Engineer: The target is a polymerase nucleotidyl transferase domain-containing protein, or one domain of it: MSKIATVEDGVRLCKQLYPLLKTVGLFPALSGGLLYKEGERKDIDIVIFRHRQDLEAFEMNDVIVQVCFKACGVEITNFYGFVTKAKWEGFDVDFFNPETKITNLEDVYE

The starting nanobody, numbered sequentially like the target, is: QVQLQESGGGLVQPGGSLRLSCAASGTIEIIYSMGWYRQAPGKERELVASILDGTVKYYAESVEGRFTISRDNVKNTLYLQMNSLKPEDTAMYYCRDYLRGSWGQGTQVTVSS

Predicted structure:
Amino acid sequence: MSKIATVEDGVRLCKQLYPLLKTVGLFPALSGGLLYKEGERKDIDIVIFRHRQDLEAFEMNDVIVQVCFKACGVEITNFYGFVTKAKWEGFDVDFFNPETKITNLEDVYE
Amino acid sequence: QVQLQESGGGLVQPGGSLRLSCAASGTIEIIYSMGWYRQAPGKERELVASILDGTVKYYAESVEGRFTISRDNVKNTLYLQMNSLKPEDTAMYYCRDYLRGSWGQGTQVTVSS
């Protein structure tokens, strides 16, 4: 059973990710229900951004991105279009790359 | 901006060793996250090894146990010690600075009898 997350859990995850991600040109941002709604949530939602737009575009399945997440204790479990699903300390986590290209809207809803 | 120059490639027999170097210039800042990639003819460039934030190391399965990545912060230089070389390791080897997105020009490694 996955843990129920608070905003403090989401903030802690972002703070754990950022020191390593910044060294490869990325940064995390807390989003979704934890940020915009009161109370506990089943998922932690995090957007991953390029530090600068003139850097090479990234994909969530790039090996170096996965190495960063693994080093921070984040286990990526699946890729569903623009959503990357993961586990961290027993929490469910959704990662988003807002630059992910979606060629078919049906892929987004599966 | 940051310029990366690889060296240390060459022709070596199977089972031999080489040490690649990647010297960074154009900055006095420490380059925390760097990696080695390789590209054989007709193949896509692949990640070989990385050192992230100066401490977190990654190795591709095909080279683990044989290759060692390291860095000298004073010289701002990345190294790849390659032992027990195989013909399959033949490729152009490139150095990358992840934060800045910079690539070196490459150094050829050829493993042949």

Analyst: All structures and binding effects here come from computation, not measurement.

Engineer: The first trial changes the binder's Leu52 to Phe and Leu99 to Met. How does it fare?

Analyst: It ranks about the same, so the starting design remains the template. In CDR2, Leu52 rests on target Val67, while the larger Phe also reaches Val24, Ile64 and Cys68. In CDR3, Leu99 only grazes the target, whereas Met lies against target Thr23 with a backbone-to-backbone hydrogen bond. Binder Asp53 loses its contact with Thr23, which may offset these additions.

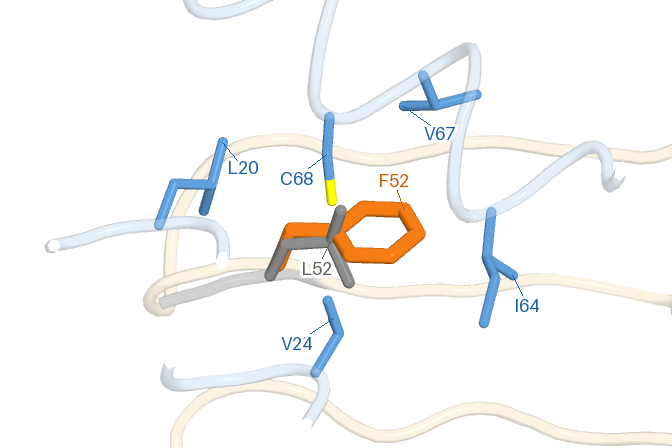
Leu52 to Phe near target Val24, Ile64, Val67 and Cys68, with the old side chain gray, the new one orange and target residues blue. Each close-up shows one of several predicted models, with close polar atoms joined by dashes; some don't hold up in repeat predictions, and the text doesn't count them.

Engineer: What about Ser33 to Tyr with Val56 to Tyr?

Analyst: That ranks far worse. In the template, CDR1's Ser33 hydrogen-bonds to target Thr23, and CDR2's Val56 touches target Ala71. The variant has no reliable pose; two bulky rings may simply not fit.

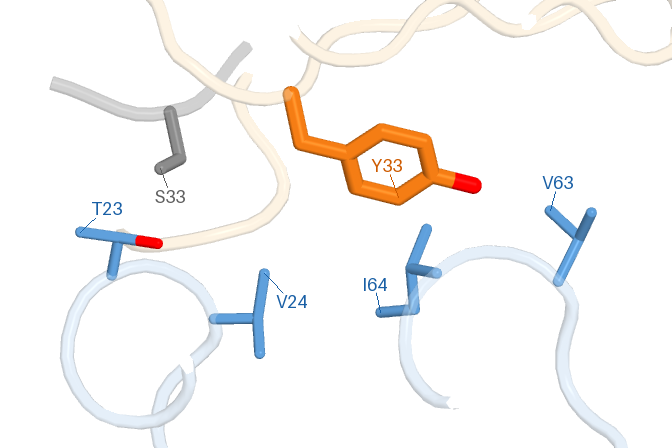
Ser33 to Tyr, with target Thr23, Val24, Val63 and Ile64.

Engineer: And Ser33 to Asp with Tyr58 to Ile?

Analyst: Binding is predicted to diminish sharply, and the pose is uncertain. Asp puts a charge where Ser meets target Thr23, and Ile removes the CDR2 ring covering target Val63 and Val67. Either could be responsible.

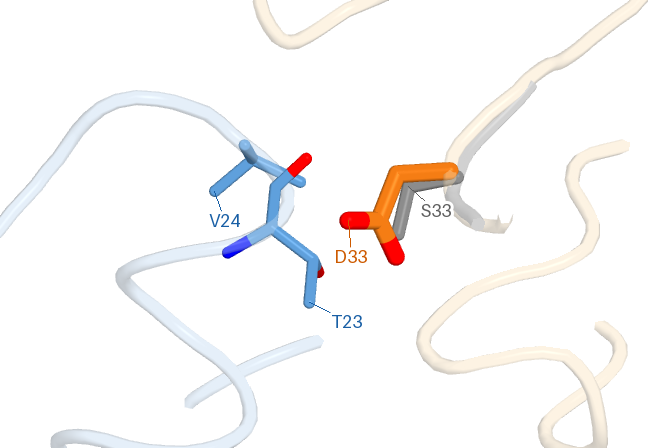
Ser33 to Asp, overlaid on the template's pose, with target Thr23 and Val24.

Engineer: How do Ile28 to Asp and Leu99 to Glu do?

Analyst: The pair ranks higher and becomes the template. CDR1 position 28 has no steady target contact either way. Unlike Leu, Glu99 forms a salt bridge with target Lys22, and it settles against Thr23 with a backbone hydrogen bond, although binder Asp53 loses touch with Thr23. Glu99 seems the likelier contributor, but it isn't tested alone.

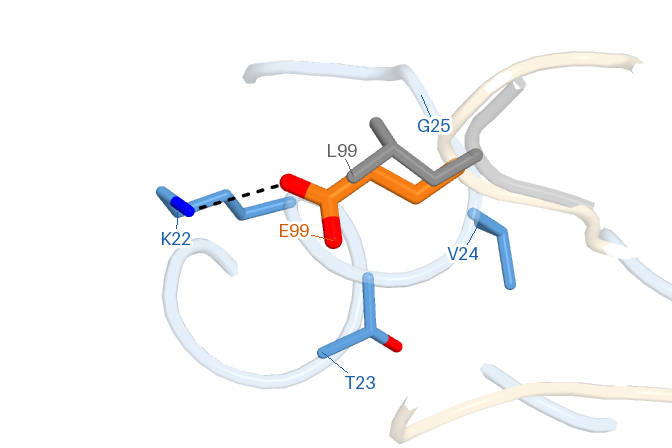
Leu99 to Glu, with target Lys22, Thr23, Val24 and Gly25.

Engineer: What follows from Leu52 to Gln and Tyr58 to Asn?

Analyst: A much lower ranking, with no dependable pose. In this template, Leu52 and Tyr58 together cover Val63, Ile64 and Val67 on a target helix. Polar amides are probably poor partners for that hydrophobic surface.

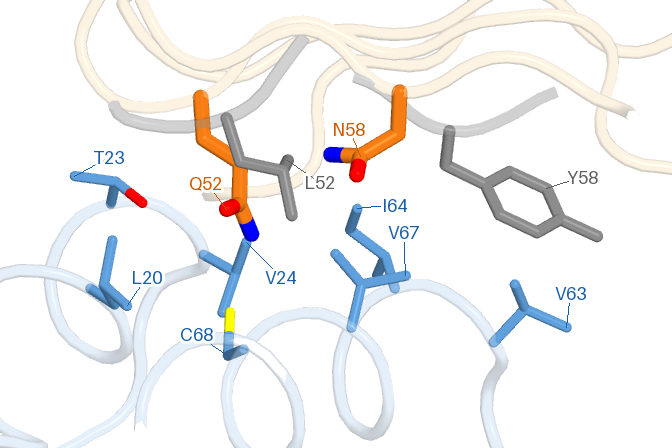
Leu52 to Gln and Tyr58 to Asn, with target Val63, Ile64 and Val67.

Engineer: Suppose we change Asp53 to Gly and Val56 to Ile?

Analyst: That is expected to enhance affinity, and both mutations join the template. The longer Ile56 keeps target Ala71 and also reaches Leu20. Asp53 lies against that same leucine, while Gly only brushes it and Thr23. Binder Glu99 also gains packing against target Lys22. Replacing a charge beside Leu20 with hydrocarbon plausibly helps, though the credit can't be divided.

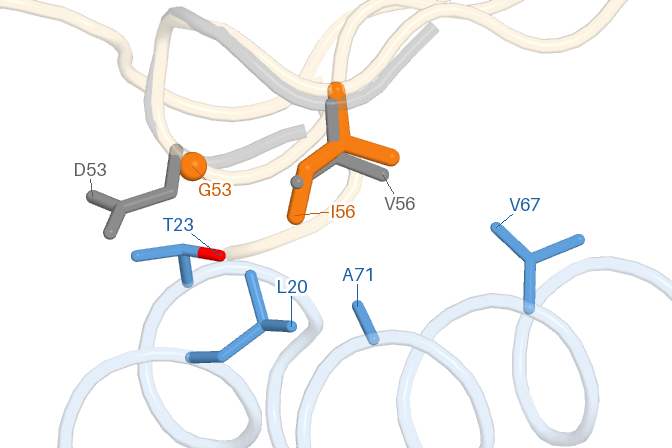
Val56 to Ile and Asp53 to Gly, with target Leu20, Thr23, Val67 and Ala71.

Engineer: How about Tyr58 to Val with Gly101 to Met?

Analyst: The ranking is essentially unchanged, so the template stays. Val58 holds target Val67 but gives up Val63, while Met101 in CDR3 packs against target Leu55, which Gly merely skims. Binder Ile56 loses target Ala71, Glu99 packs less against Lys22, and framework Trp103 loses its hydrogen bond to target Glu56. The new contact may balance these losses.

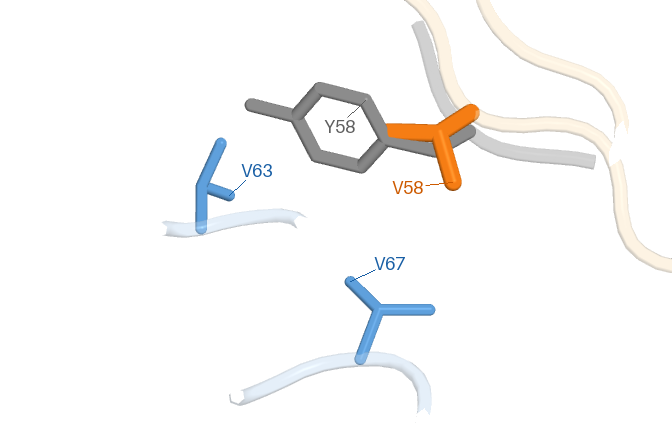
Tyr58 to Val, with target Val63 and Val67.

Engineer: What if Gly53 goes back to Asp and Glu99 back to Leu?

Analyst: The design ranks far lower. Asp53 does touch target Thr23, but Leu99 gives up the Lys22 salt bridge, the backbone hydrogen bond and the close packing. Since Asp28 and Ile56 are still present, at least one of Gly53 and Glu99 appears to matter.

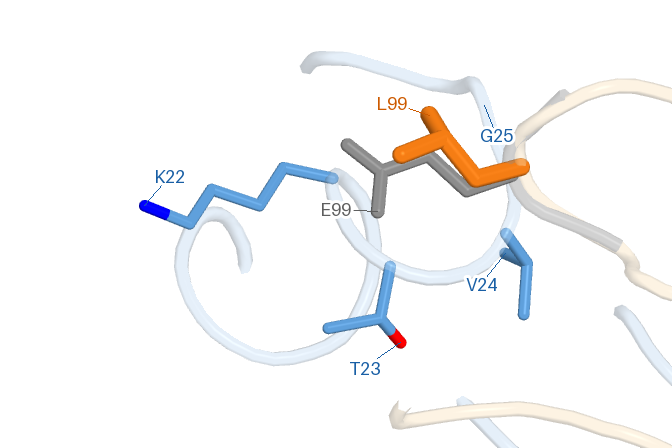
Glu99 to Leu, with target Lys22, Thr23, Val24 and Gly25.

Engineer: And Arg96 to Leu with Tyr98 to Thr?

Analyst: These CDR3 mutations are expected to reduce affinity greatly, and no convincing pose emerges. Leu cannot replace Arg96's salt bridge to target Glu56, and Thr is probably too short to span target Val24 and Ile64 as Tyr98 does.

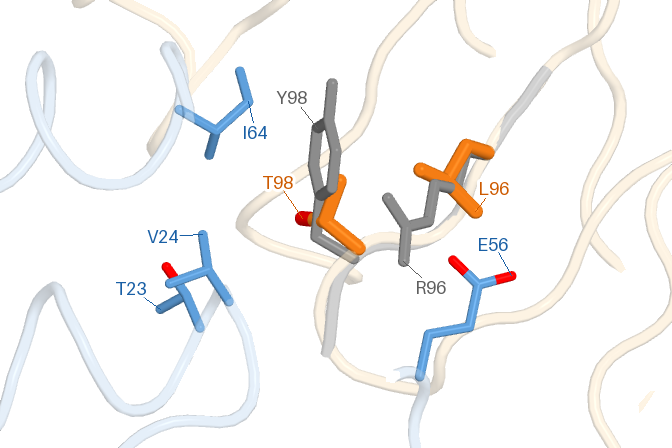
Tyr98 to Thr and Arg96 to Leu, overlaid on the template's pose, with target Val24, Glu56 and Ile64.

Engineer: Where do Tyr58 to Ile and Tyr98 to Ser land?

Analyst: They rank lower than the template. Ile58 keeps target Val67 but not Val63, and Ser98 keeps Val24 but not Ile64. Binder Ile56 also comes away from target Leu20 and Ala71. The smaller side chains seem to leave the hydrophobic patch less well covered.

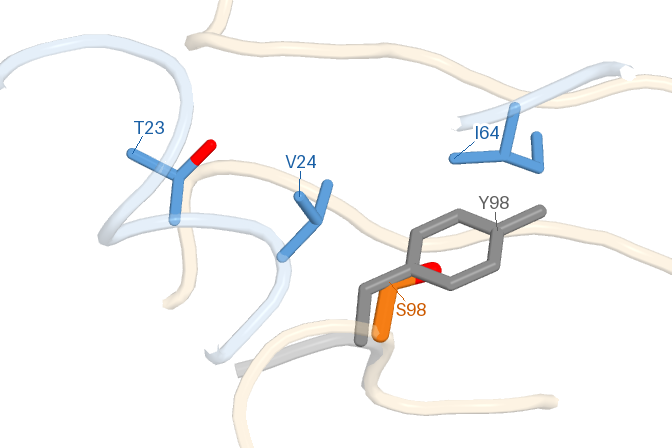
Tyr98 to Ser, with target Thr23, Val24 and Ile64.

Engineer: What about Tyr98 to Thr with Glu99 to Val?

Analyst: It ranks far worse. Both new residues touch target Val24, but position 98 loses Ile64, and position 99 loses its hold on Lys22 and Thr23. Binder Trp103's bond to target Glu56 goes too. New hydrogen bonds from binder Ser33 and Gly53 to Thr23 apparently can't compensate.

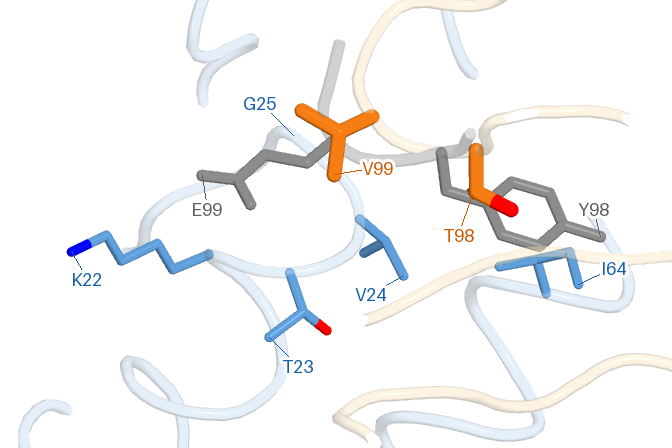
Glu99 to Val and Tyr98 to Thr, with target Lys22, Thr23, Val24 and Ile64.

Engineer: And Leu52 to Ser with Tyr98 to Trp?

Analyst: Predicted binding diminishes steeply, without a trustworthy pose. Both original residues meet target Ile64. Ser removes hydrophobic bulk there, and Trp may crowd the site, but the pair can't show whether Trp alone is tolerated.

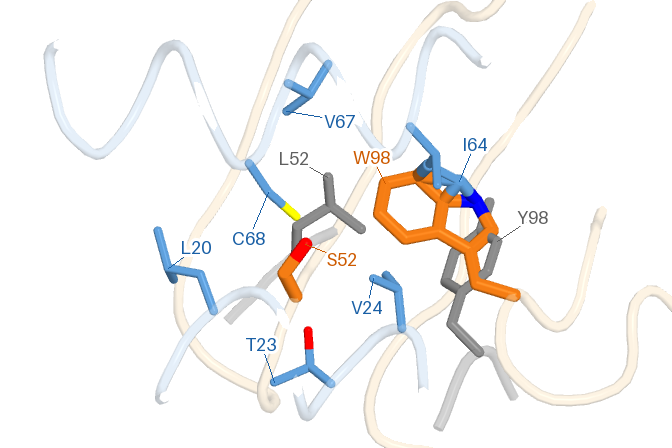
Tyr98 to Trp and Leu52 to Ser, with target Val24, Ile64 and Val67.

Engineer: How do Asp28 to Ser and Glu99 to Gln compare?

Analyst: They rank level with the template, which stays. Position 28 still has no steady contact. Gln99 loses the salt bridge but keeps the packing on target Lys22 and Thr23 and the backbone hydrogen bond. That suggests the fit matters more here than the charge.

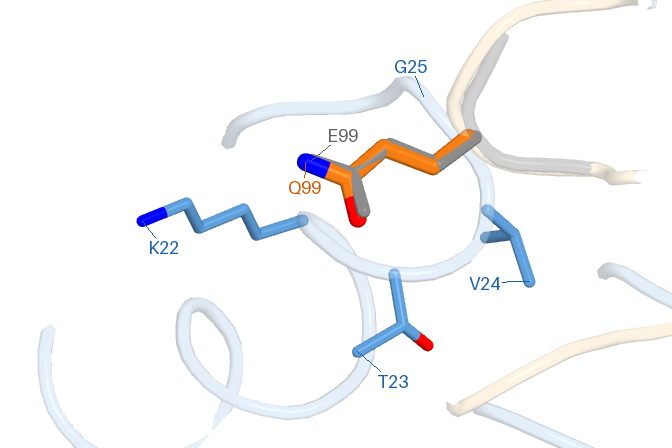
Glu99 to Gln, with target Lys22, Thr23, Val24 and Gly25.

Engineer: What happens with Tyr98 to Asn and Gly101 to Arg?

Analyst: The variant ranks worse. Asn98 keeps target Ile64 but loses Val24. Arg101, reaching much further than Gly, hydrogen-bonds to the backbone of target Val24 and Glu56 and lies against Glu56 and Phe58. Binder Glu29 and Arg96 gain salt bridges to target Arg52 and Asp62, respectively. However, binder Leu47, Leu52 and Ile56 lose target Ile64, Val67 and Ala71 in turn, so the polar gains seem not to repay the lost hydrophobic packing.

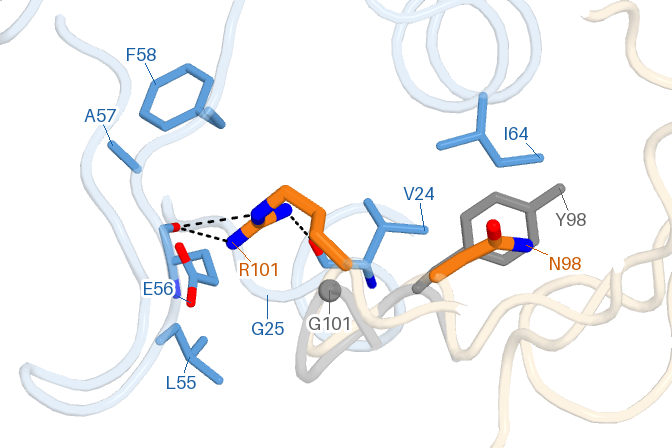
Gly101 to Arg and Tyr98 to Asn, with the old binder overlaid on the new pose, near target Val24, Glu56, Phe58 and Ile64.

Engineer: And Arg96 to Gly with Tyr98 to Phe?

Analyst: It ranks much lower, and its pose is unresolved. Phe retains the ring that meets target Val24 and Ile64, so I suspect the missing salt bridge to target Glu56, or the flexibility Gly adds. A role for Tyr's hydroxyl can't be excluded.

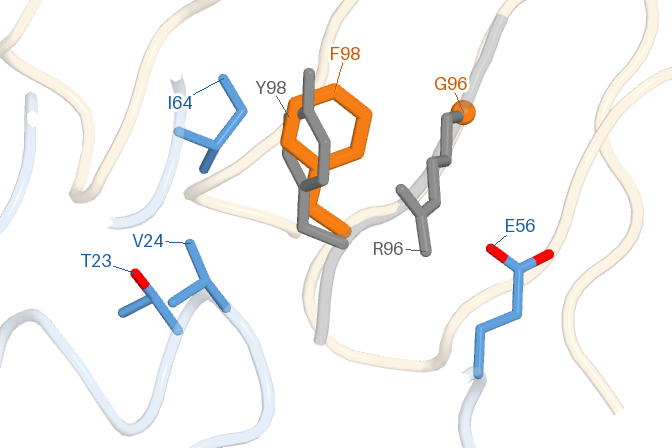
Tyr98 to Phe and Arg96 to Gly, overlaid on the template's pose, with target Val24, Glu56 and Ile64.

Engineer: How about Ile56 to Tyr with Arg96 to Lys?

Analyst: That is expected to reduce affinity. Lys preserves the salt bridge to target Glu56. Binder Tyr56 keeps target Ala71 but trades Leu20 for Val67, and binder Leu52 gains target Cys68. Losing Leu20 may matter, or Lys may bridge less well; the contacts don't settle it.

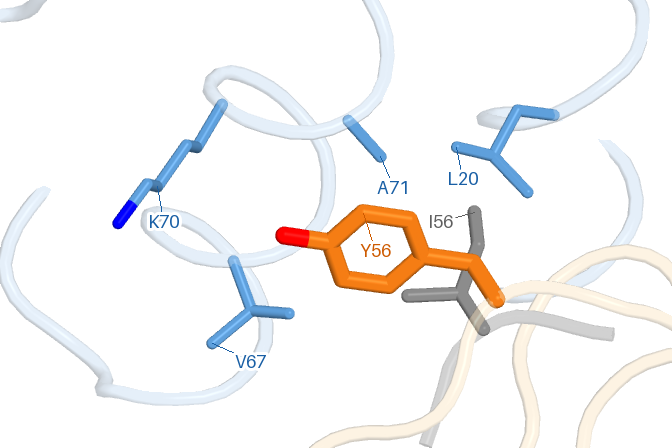
Ile56 to Tyr, with target Leu20, Val67, Lys70 and Ala71.

Engineer: And Gly53 to Asp with Tyr58 to Ala?

Analyst: The pair ranks far worse. Asp53 brings a charge back against target Leu20, while Ala58 retains Val67 but no longer reaches Val63. Both could contribute.

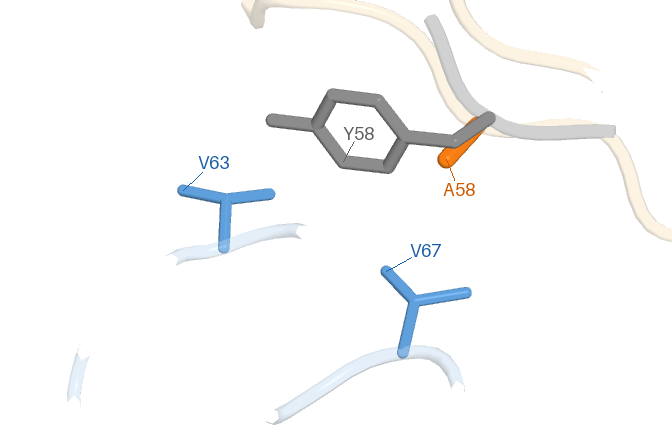
Tyr58 to Ala, with target Val63 and Val67.

Engineer: Which design is best overall?

Analyst: The template carrying Ile28 to Asp, Asp53 to Gly, Val56 to Ile and Leu99 to Glu. It ranks far higher than the start, with a confidently predicted interface.

Its sequence is: QVQLQESGGGLVQPGGSLRLSCAASGTDEIIYSMGWYRQAPGKERELVASILGGTIKYYAESVEGRFTISRDNVKNTLYLQMNSLKPEDTAMYYCRDYERGSWGQGTQVTVSS

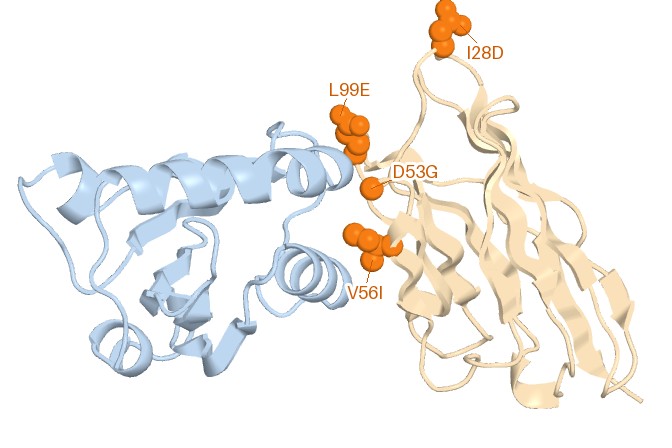
The final complex, with the target pale blue, the binder pale orange and side chains that differ from the start as orange spheres.

Engineer: So what does this target want from a binder?

Analyst: The predictions favor hydrophobic cover for its helices: binder Leu47, Leu52 and Tyr58 over target Val63, Ile64 and Val67, Ile56 across Leu20 and Ala71, and Tyr98 across Val24 and Ile64. Target Thr23 is met by binder Tyr32, a small hydrogen-bonding Ser33, and Glu or Gln at 99, which also lies against Lys22. Target Glu56 pairs with a positively charged Arg96 and hydrogen-bonds to Trp103.

Because the mutations come in pairs, individual roles remain inferences. Still, the predictions favor Gly over Asp at binder position 53, and argue against polar residues at 52, shrinking Tyr98, removing the charge at 96, or trading hydrophobic packing for extra polar contacts.